Client: FlgN, a flagellar export chaperone from Alteromonadaceae, offers a long helical surface where greasy side chains lie among charged ones. How does a binder cover the former while accommodating the latter?

The target is: MSDMRDALNQQQQQLKQLSLVLENELALISARNADALMKLLEDKESLLNDIAEQDRLIARLYPAQEDKHAFEDDIQLIDKLLEECRYRTDINQKAVEQGQLRLAHLRNMIVESRAKESMTYDKTGQTHSGNKGKGISA

The starting minibinder, with 66 residues, is: MSSDEKLEIIFYFLRLLSDAEKEALKRKRYFEIFKNNGDIEEFERKYAEVLEKFNKIKEKFKELLS

Predicted complex (target, then binder):
Amino acid sequence: MSDMRDALNQQQQQLKQLSLVLENELALISARNADALMKLLEDKESLLNDIAEQDRLIARLYPAQEDKHAFEDDIQLIDKLLEECRYRTDINQKAVEQGQLRLAHLRNMIVESRAKESMTYDKTGQTHSGNKGKGISA
Amino acid sequence: MSSDEKLEIIFYFLRLLSDAEKEALKRKRYFEIFKNNGDIEEFERKYAEVLEKFNKIKEKFKELLS
């Protein structure tokens, strides 16, 4: 009884912690803070492993409980926290996808800009006068 | 390594770890999982597979990033 409630409370704390990590992750994705995101990856991986270990502990303890109704509120809170974490995971995945698209777009703009410079600047190294000429090639 | 190159690698790692998150968080009702131990074992197997892929890639790029 005490062991089961302690195990459920621990998982509640782990899921609350994961929700905070996911919230921080979104902020770091938006800030494009690569170094902080790298550190967060390690924290998140460790926390996910801890949650999986806690799942196994609860799975061993729960079937033997005589009064499972005593834990319904604790389990309902865990389900609510899981839903919150899934929601945040989905938001963060979309934010990463948008960040990847922005990086690809910026790369394409740089490539296009360099191609235009190559077309405008001839191989003899002569600079084109900024004169009122219309830049119509000849 | 440029800041944009670091972000590309990190965004890739974040997406890979997100697959592990989705597997870990896939449950609809907690107590139904515990009534069926086979579902818990399947969940753990899938989660371990995703983490193994993530760790392999992390080690590979750790050499590049360091």
């Amino acid at each position: 009884m005490s062991d089961m409630r302690d195990a459920l409370n621990q998982q509640q704390q782990q899921l609350k912690q994961l929700s905070l990590v996911l919230e921080n992750e979104l902020a770091l994705i938006s800030a494009r803070n690569a170094d902080a995101l790298m550190k967060l990856l390690e924290d998140k991986e460790s926390l996910l492993n801890d949650i999986a270990e806690q799942d196994r502990l609860i799975a061993r303890l729960y079937p033997a409980q005589e009064d499972k109704h005593a834990f319904e509120d604790d389990i309902q809170l865990i389900d609510k926290l899981l839903e919150e974490c899934r929601y945040r995971t989905d938001i963060n995945q979309k934010a990463v996808e948008q960040g990847q698209l922005r990086l690809a777009h910026l790369r394409n703009m740089i490539v296009e800009s360099r191609a235009k410079e190559s077309m405008t600047y001839d191989k003899t190294g002569q600079t084109h006068s900024g004169n009122k000429g219309k830049g119509i090639s000849a | 390594m440029s800041s944009d190159e670091k972000l590309e690698i990190i965004f890739y790692f974040l997406r890979l770890l997100s697959d592990a998150e989705k597997e870990a968080l896939k449950r609809k009702r907690y107590f139904e999982i515990f009534k069926n131990n086979g579902d818990i074992e399947e969940f753990e197997r899938k989660y371990a597979e995703v983490l193994e892929k993530f760790n392999k890639i992390k080690e590979k790029f750790k050499e590049l990033l360091s």

Consultant: It lays three helices against that surface, mixing nonpolar packing with salt bridges and hydrogen bonds. All structures and outcomes here are computed predictions, not measurements. Each variant is compared with the running best, initially the starting design.

Client: The binder's Y30, in helix 2, rests on target D55, which F43 in helix 3 only grazes. What's the likely effect of Y30R with F43L?

Consultant: Likely no real change in binding, so neither is kept. R30 forms a salt bridge with target D55 and touches L82, while L43 makes no lasting contact. The new charge pair may merely offset the lost ring.

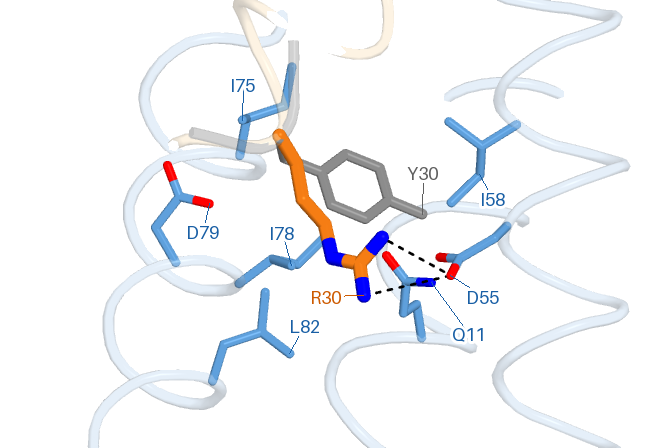
Y30R near target D55 and L82, with the old side chain gray, the new one orange and target residues blue. Here and below, any dashes link polar atoms that lie close in one sampled model; a bond that most other predictions lack is treated as absent in the text.

Client: Binder E21, in helix 1, pairs with target K44, hydrogen-bonds to T89 and touches L48, close to the like-charged E25. Binder E44, in helix 3, pairs with target R56. Does binding go down with E21P and E44R?

Consultant: Yes, predicted binding falls sharply, and no reliable pose emerges. Proline could disrupt the helix and arginine could repel target R56, but their effects can't be separated.

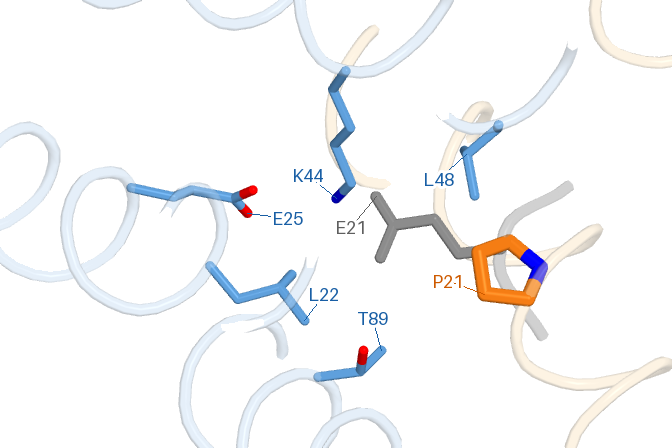
E21P beside target E25, K44, L48 and T89.

Client: Binder K58, in helix 3, forms a salt bridge with target E45. Would K58Y make the complex more or less stable?

Consultant: About equally stable, by prediction, so lysine stays. Tyrosine lies against target E45, perhaps replacing charge attraction with packing.

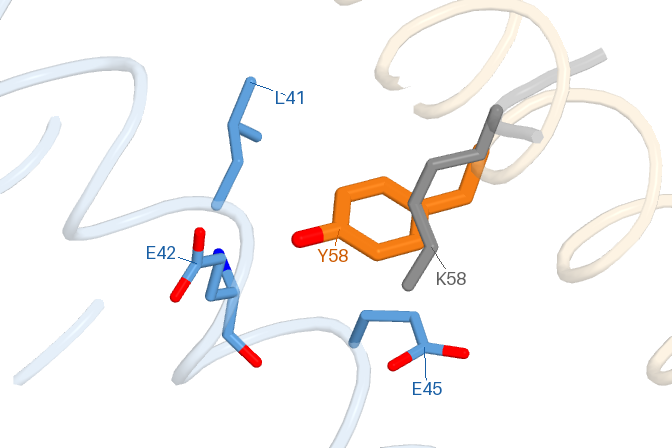
K58Y near target L41, E42 and E45, with the old binder laid onto the new pose.

Client: Binder L14, in helix 1, nestles among target I29, L37, L41 and V96. What should I expect from L14E?

Consultant: Likely a large loss of binding, with no trustworthy placement of the binder. Burying a carboxylate among hydrocarbons probably costs its hydration and offers nothing in return.

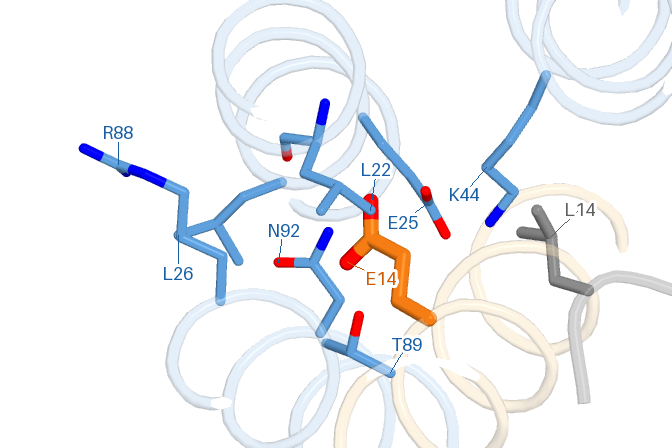
L14E near target L22, E25, L26 and K44, with the variant laid onto the earlier pose.

Client: Binder L7, in helix 1, touches target R32 and A34, and E21 has its polar links to target K44 and T89. Do L7Y and E21W lower binding?

Consultant: Yes, steeply in the prediction, and the pose becomes uncertain. Tryptophan cannot keep the salt bridge, and either ring might crowd its neighbours, so neither takes sole blame.

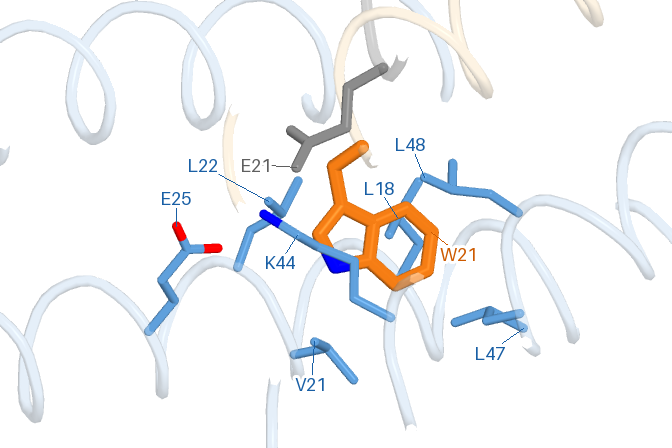
E21W near target L22, E25, K44 and L48, with the variant laid onto the earlier pose.

Client: In the binder's first helix, D4 touches target L103 and K22 hydrogen-bonds to target Q93. Is the complex more or less stable with D4F and K22N?

Consultant: Much less stable, as modelled, with no dependable pose to explain why. Aspartate often steadies a helix's start, and asparagine has less reach than lysine; either loss could matter.

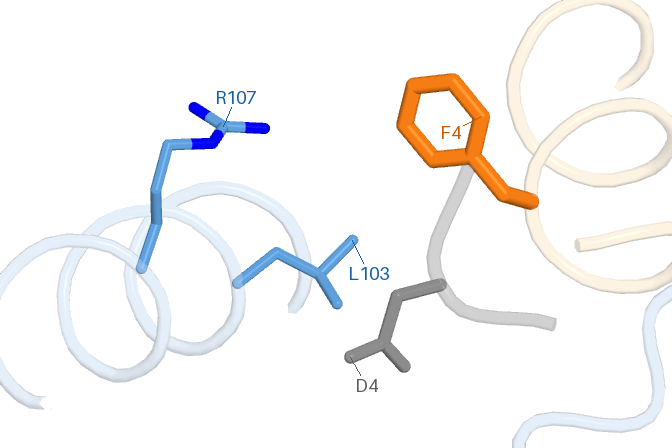
D4F near target L103 and R107, with the variant laid onto the earlier pose.

Client: Binder F11, in helix 1, sits among target I29, V96, G99, Q100 and L103, while F54, in helix 3, leans on target E45. What would F11I with F54W likely do?

Consultant: Likely weaken binding greatly, leaving no convincing pose. Isoleucine may underfill the space beside the target's glycine, though the bulkier tryptophan could also be responsible.

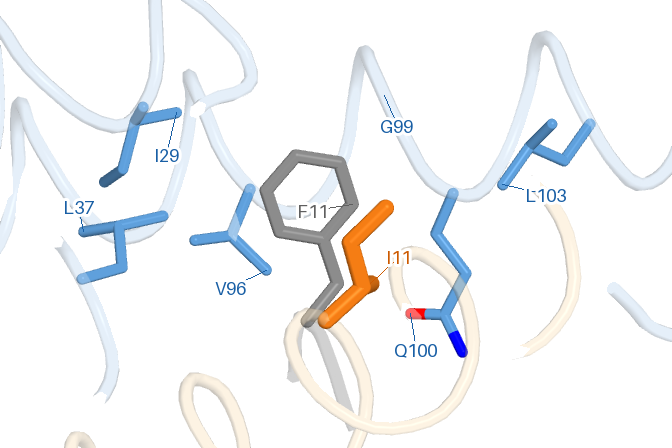
F11I among target I29, V96, G99, Q100 and L103.

Client: In binder helix 1, F13 touches target L41. R15 lies on target V96, pairs with E97 and hydrogen-bonds to Q100. Does binding drop with F13W and R15K?

Consultant: No, predicted binding rises, making this the running best. W13 spans target M38 and L41, while K15 only brushes Q93 and Q100. Broader nonpolar coverage plausibly outweighs the lost polar links, but neither change appears alone.

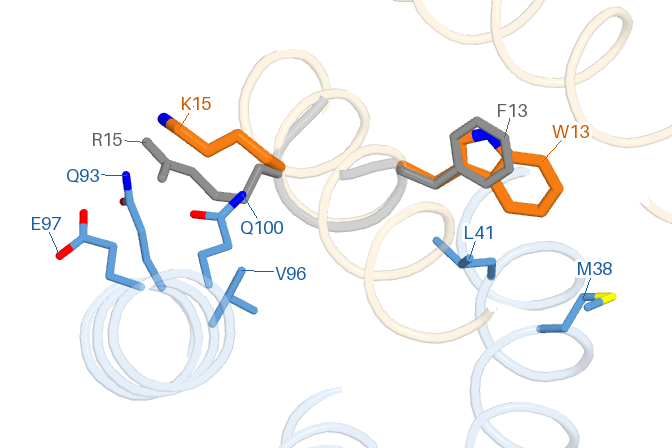
F13W and R15K with target M38, L41, Q93, E97 and Q100.

Client: Binder F31, in helix 2, now touches target Y62 and I75, and K58 still pairs with target E45. Would F31R and K58H leave the complex more or less stable?

Consultant: Less stable, in the model. R31 pairs with target D79 and H58 hydrogen-bonds to E45, but binder L17 loses some packing and binder R27 loses its bridge to target D55. The new polar contacts apparently don't compensate.

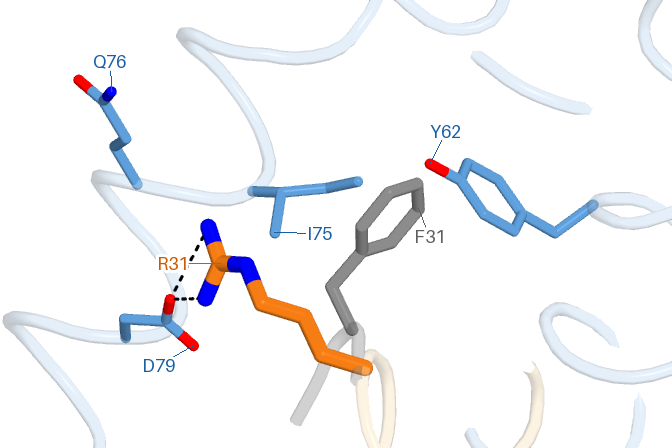
F31R near target Y62, I75 and D79.

Client: In the running best, binder E44 lies against target R56 without a salt bridge. What's the likely effect of E44Q?

Consultant: Likely a gain in binding, and it becomes the running best. Q44 hydrogen-bonds to target R56 and the backbone of A52. An amide can donate as well as accept hydrogen bonds, which may suit this spot better than a carboxylate.

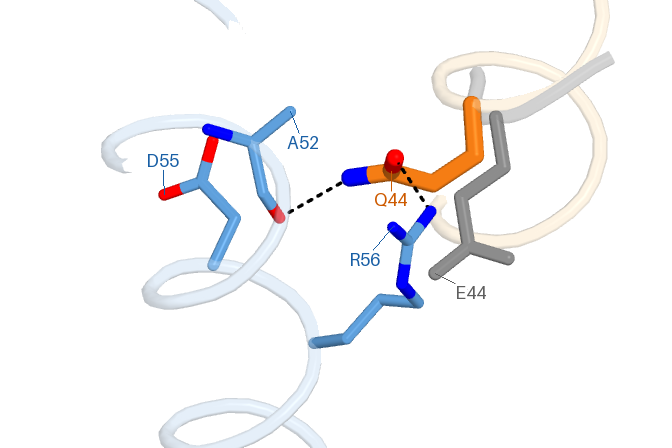
E44Q beside target A52, D55 and R56.

Client: Binder K58 retains its bridge to target E45. Does K58Y reduce binding on this updated background?

Consultant: Yes, predicted binding drops heavily. The pose shifts: Y58 meets target L82, E83 and R86, while binder I10, W13 and L14 lose nonpolar contacts. The same change was neutral earlier, so its effect seems to depend on the surrounding sequence.

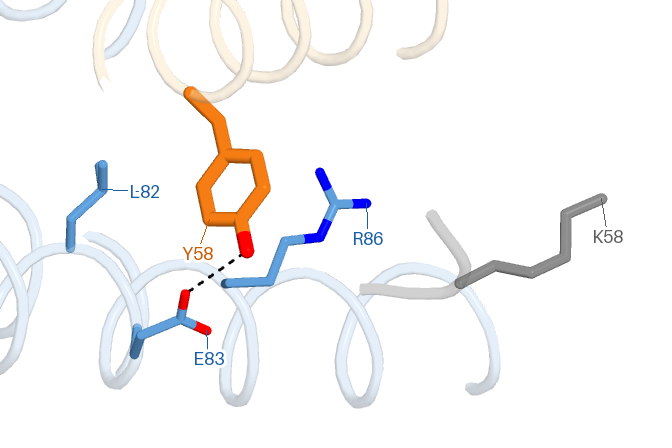
K58Y near target L82, E83 and R86, with the old binder laid onto the new pose.

Client: In binder helix 1, D4 touches target L103 and D19 skims target Q93. With D4S and D19Y, is the complex more or less stable?

Consultant: It is expected to be far less stable. S4 hardly reaches target L103, Y19 finds no steady partner, and the binder shifts, losing packing at its L14, L17 and L25. The old, modest contacts don't explain so large a loss.

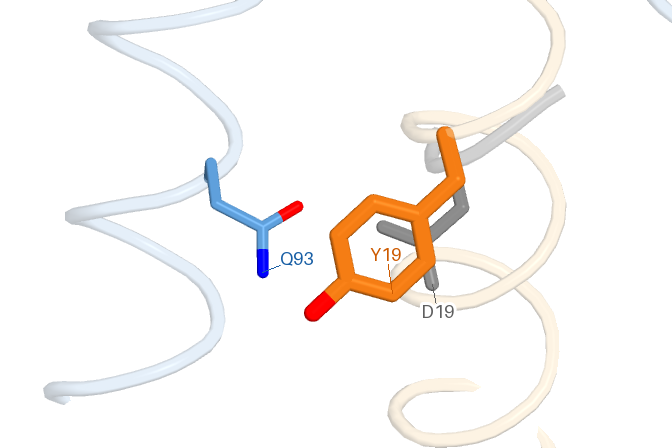
D19Y near target Q93.

Client: Back to binder F11, whose ring contacts target I29, V96, G99, Q100 and L103. What does F11S alone likely do?

Consultant: It likely costs a great deal of binding. Serine keeps only the contact with target Q100, presumably leaving the nonpolar pocket unfilled. This isolates the ring's importance, and fits the result involving isoleucine.

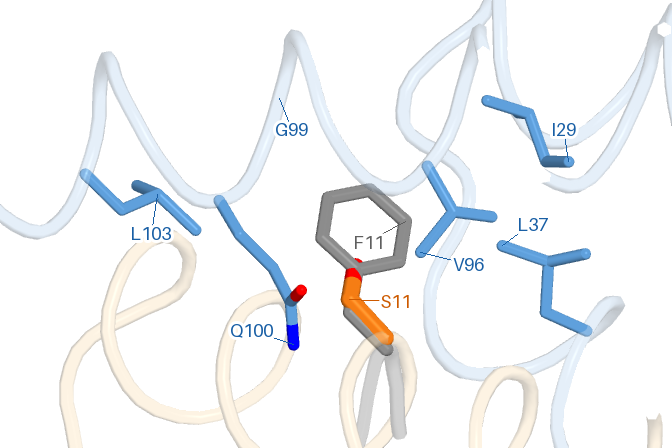
F11S among target I29, V96, G99, Q100 and L103.

Client: Binder E21 still bonds to target K44 and T89, with target E25 nearby. Does binding fall with E21I?

Consultant: Yes, markedly, according to the prediction. Isoleucine touches target K44 and L48 but cannot make either polar bond. Those bonds seem worth more than relief from the like charge, consistent with the proline and tryptophan variants.

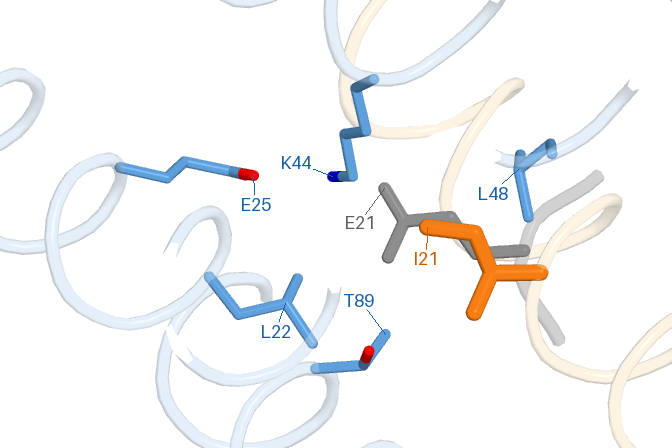
E21I beside target E25, K44, L48 and T89.

Client: Binder A24, late in helix 1, only just reaches target L48. Would A24Q give a more or less stable complex?

Consultant: More stable, as computed, and it becomes the running best. Q24 lies against target L48, I51 and A52. Its longer side chain probably covers surface that alanine leaves open.

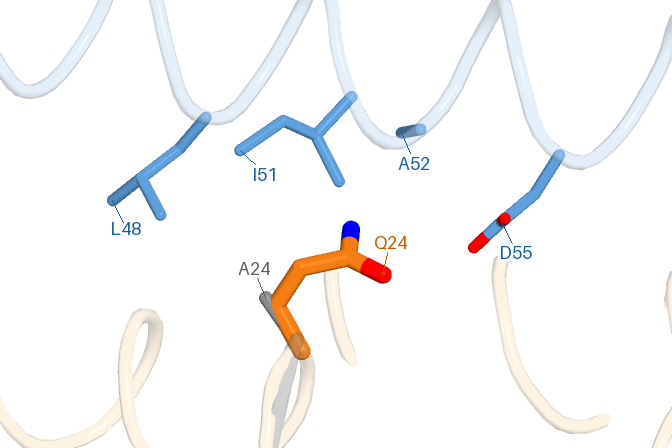
A24Q beside target L48, I51, A52 and D55.

Client: Binder Y47, in helix 3, covers target L48 and A52 and hydrogen-bonds to N49. What's the likely result of Y47R?

Consultant: Likely a severe loss of binding. R47 keeps target A52 and pairs with D55, but gives up L48 and N49, while binder Q24 and Q44 lose their packing on target A52. The ring seems to support this whole patch.

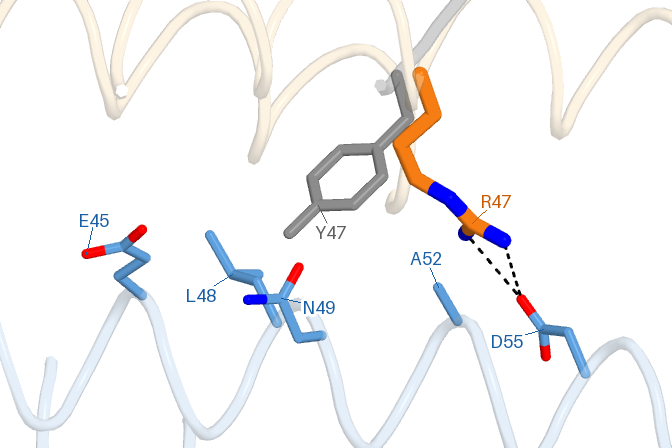
Y47R near target L48, N49, A52 and D55.

Client: Binder I33, in helix 2, rests against target D55. Does I33N weaken binding?

Consultant: Yes, predicted binding declines. N33 has no steady target contact, and binder Y30 loses a backbone hydrogen bond with target D79. Even beside an acid, isoleucine's bulk may help seat the helix.

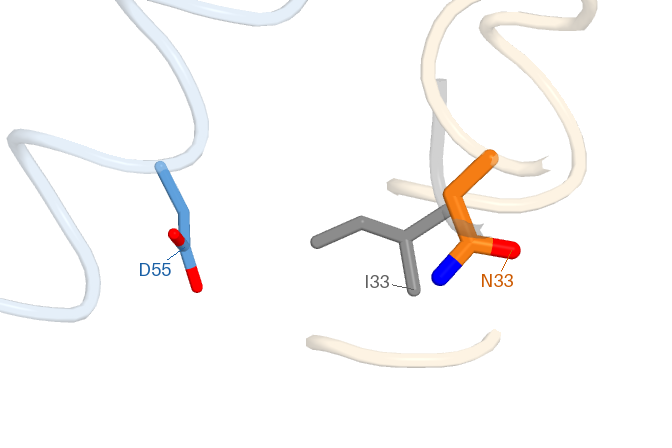
I33N near target D55.

Client: Which design comes out best overall?

Consultant: The one carrying F13W, R15K, E44Q and A24Q. Its predicted binding is far better than the starting design's, and its interface is modelled with confidence.

Its sequence is: MSSDEKLEIIFYWLKLLSDAEKEQLKRKRYFEIFKNNGDIEEFQRKYAEVLEKFNKIKEKFKELLS

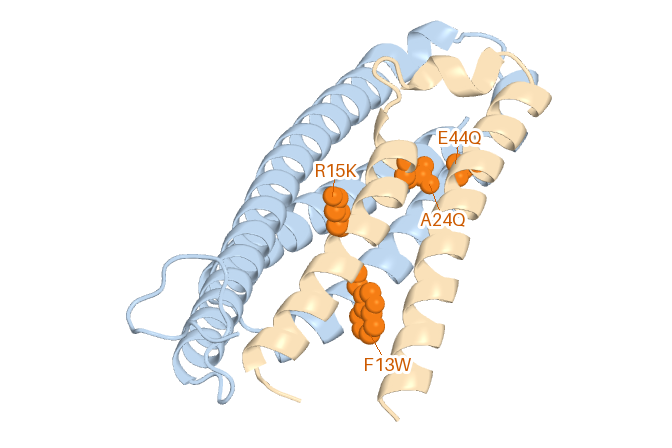
The final complex, with the target pale blue, the binder pale orange and side chains that differ from the start as orange spheres.

Client: So what does this target want from a binder?

Consultant: The predictions favor a nonpolar face on binder helix 1: aromatic F11 in the pocket lined by target I29, V96 and L103, and L14 against target L37, L41 and V96. Binder W13, covering target M38 and L41, is favored jointly with K15. Binder position 21 suits glutamate, bonding to target K44 and T89.

Further along, they favor glutamine at binder position 24 for packing, and at 44 for its contacts with target A52 and R56. They also favor keeping the binder's Y47 over target L48 and A52, and its I33 against target D55.

They argue against burying charge at binder position 14, shrinking F11, removing E21's polar bonds or assuming that a neutral change such as K58Y stays neutral on another background. They also discourage trading rings for salt bridges: no variant with arginine at binder position 30, 31 or 47 improves predicted binding, although each gains an acidic partner.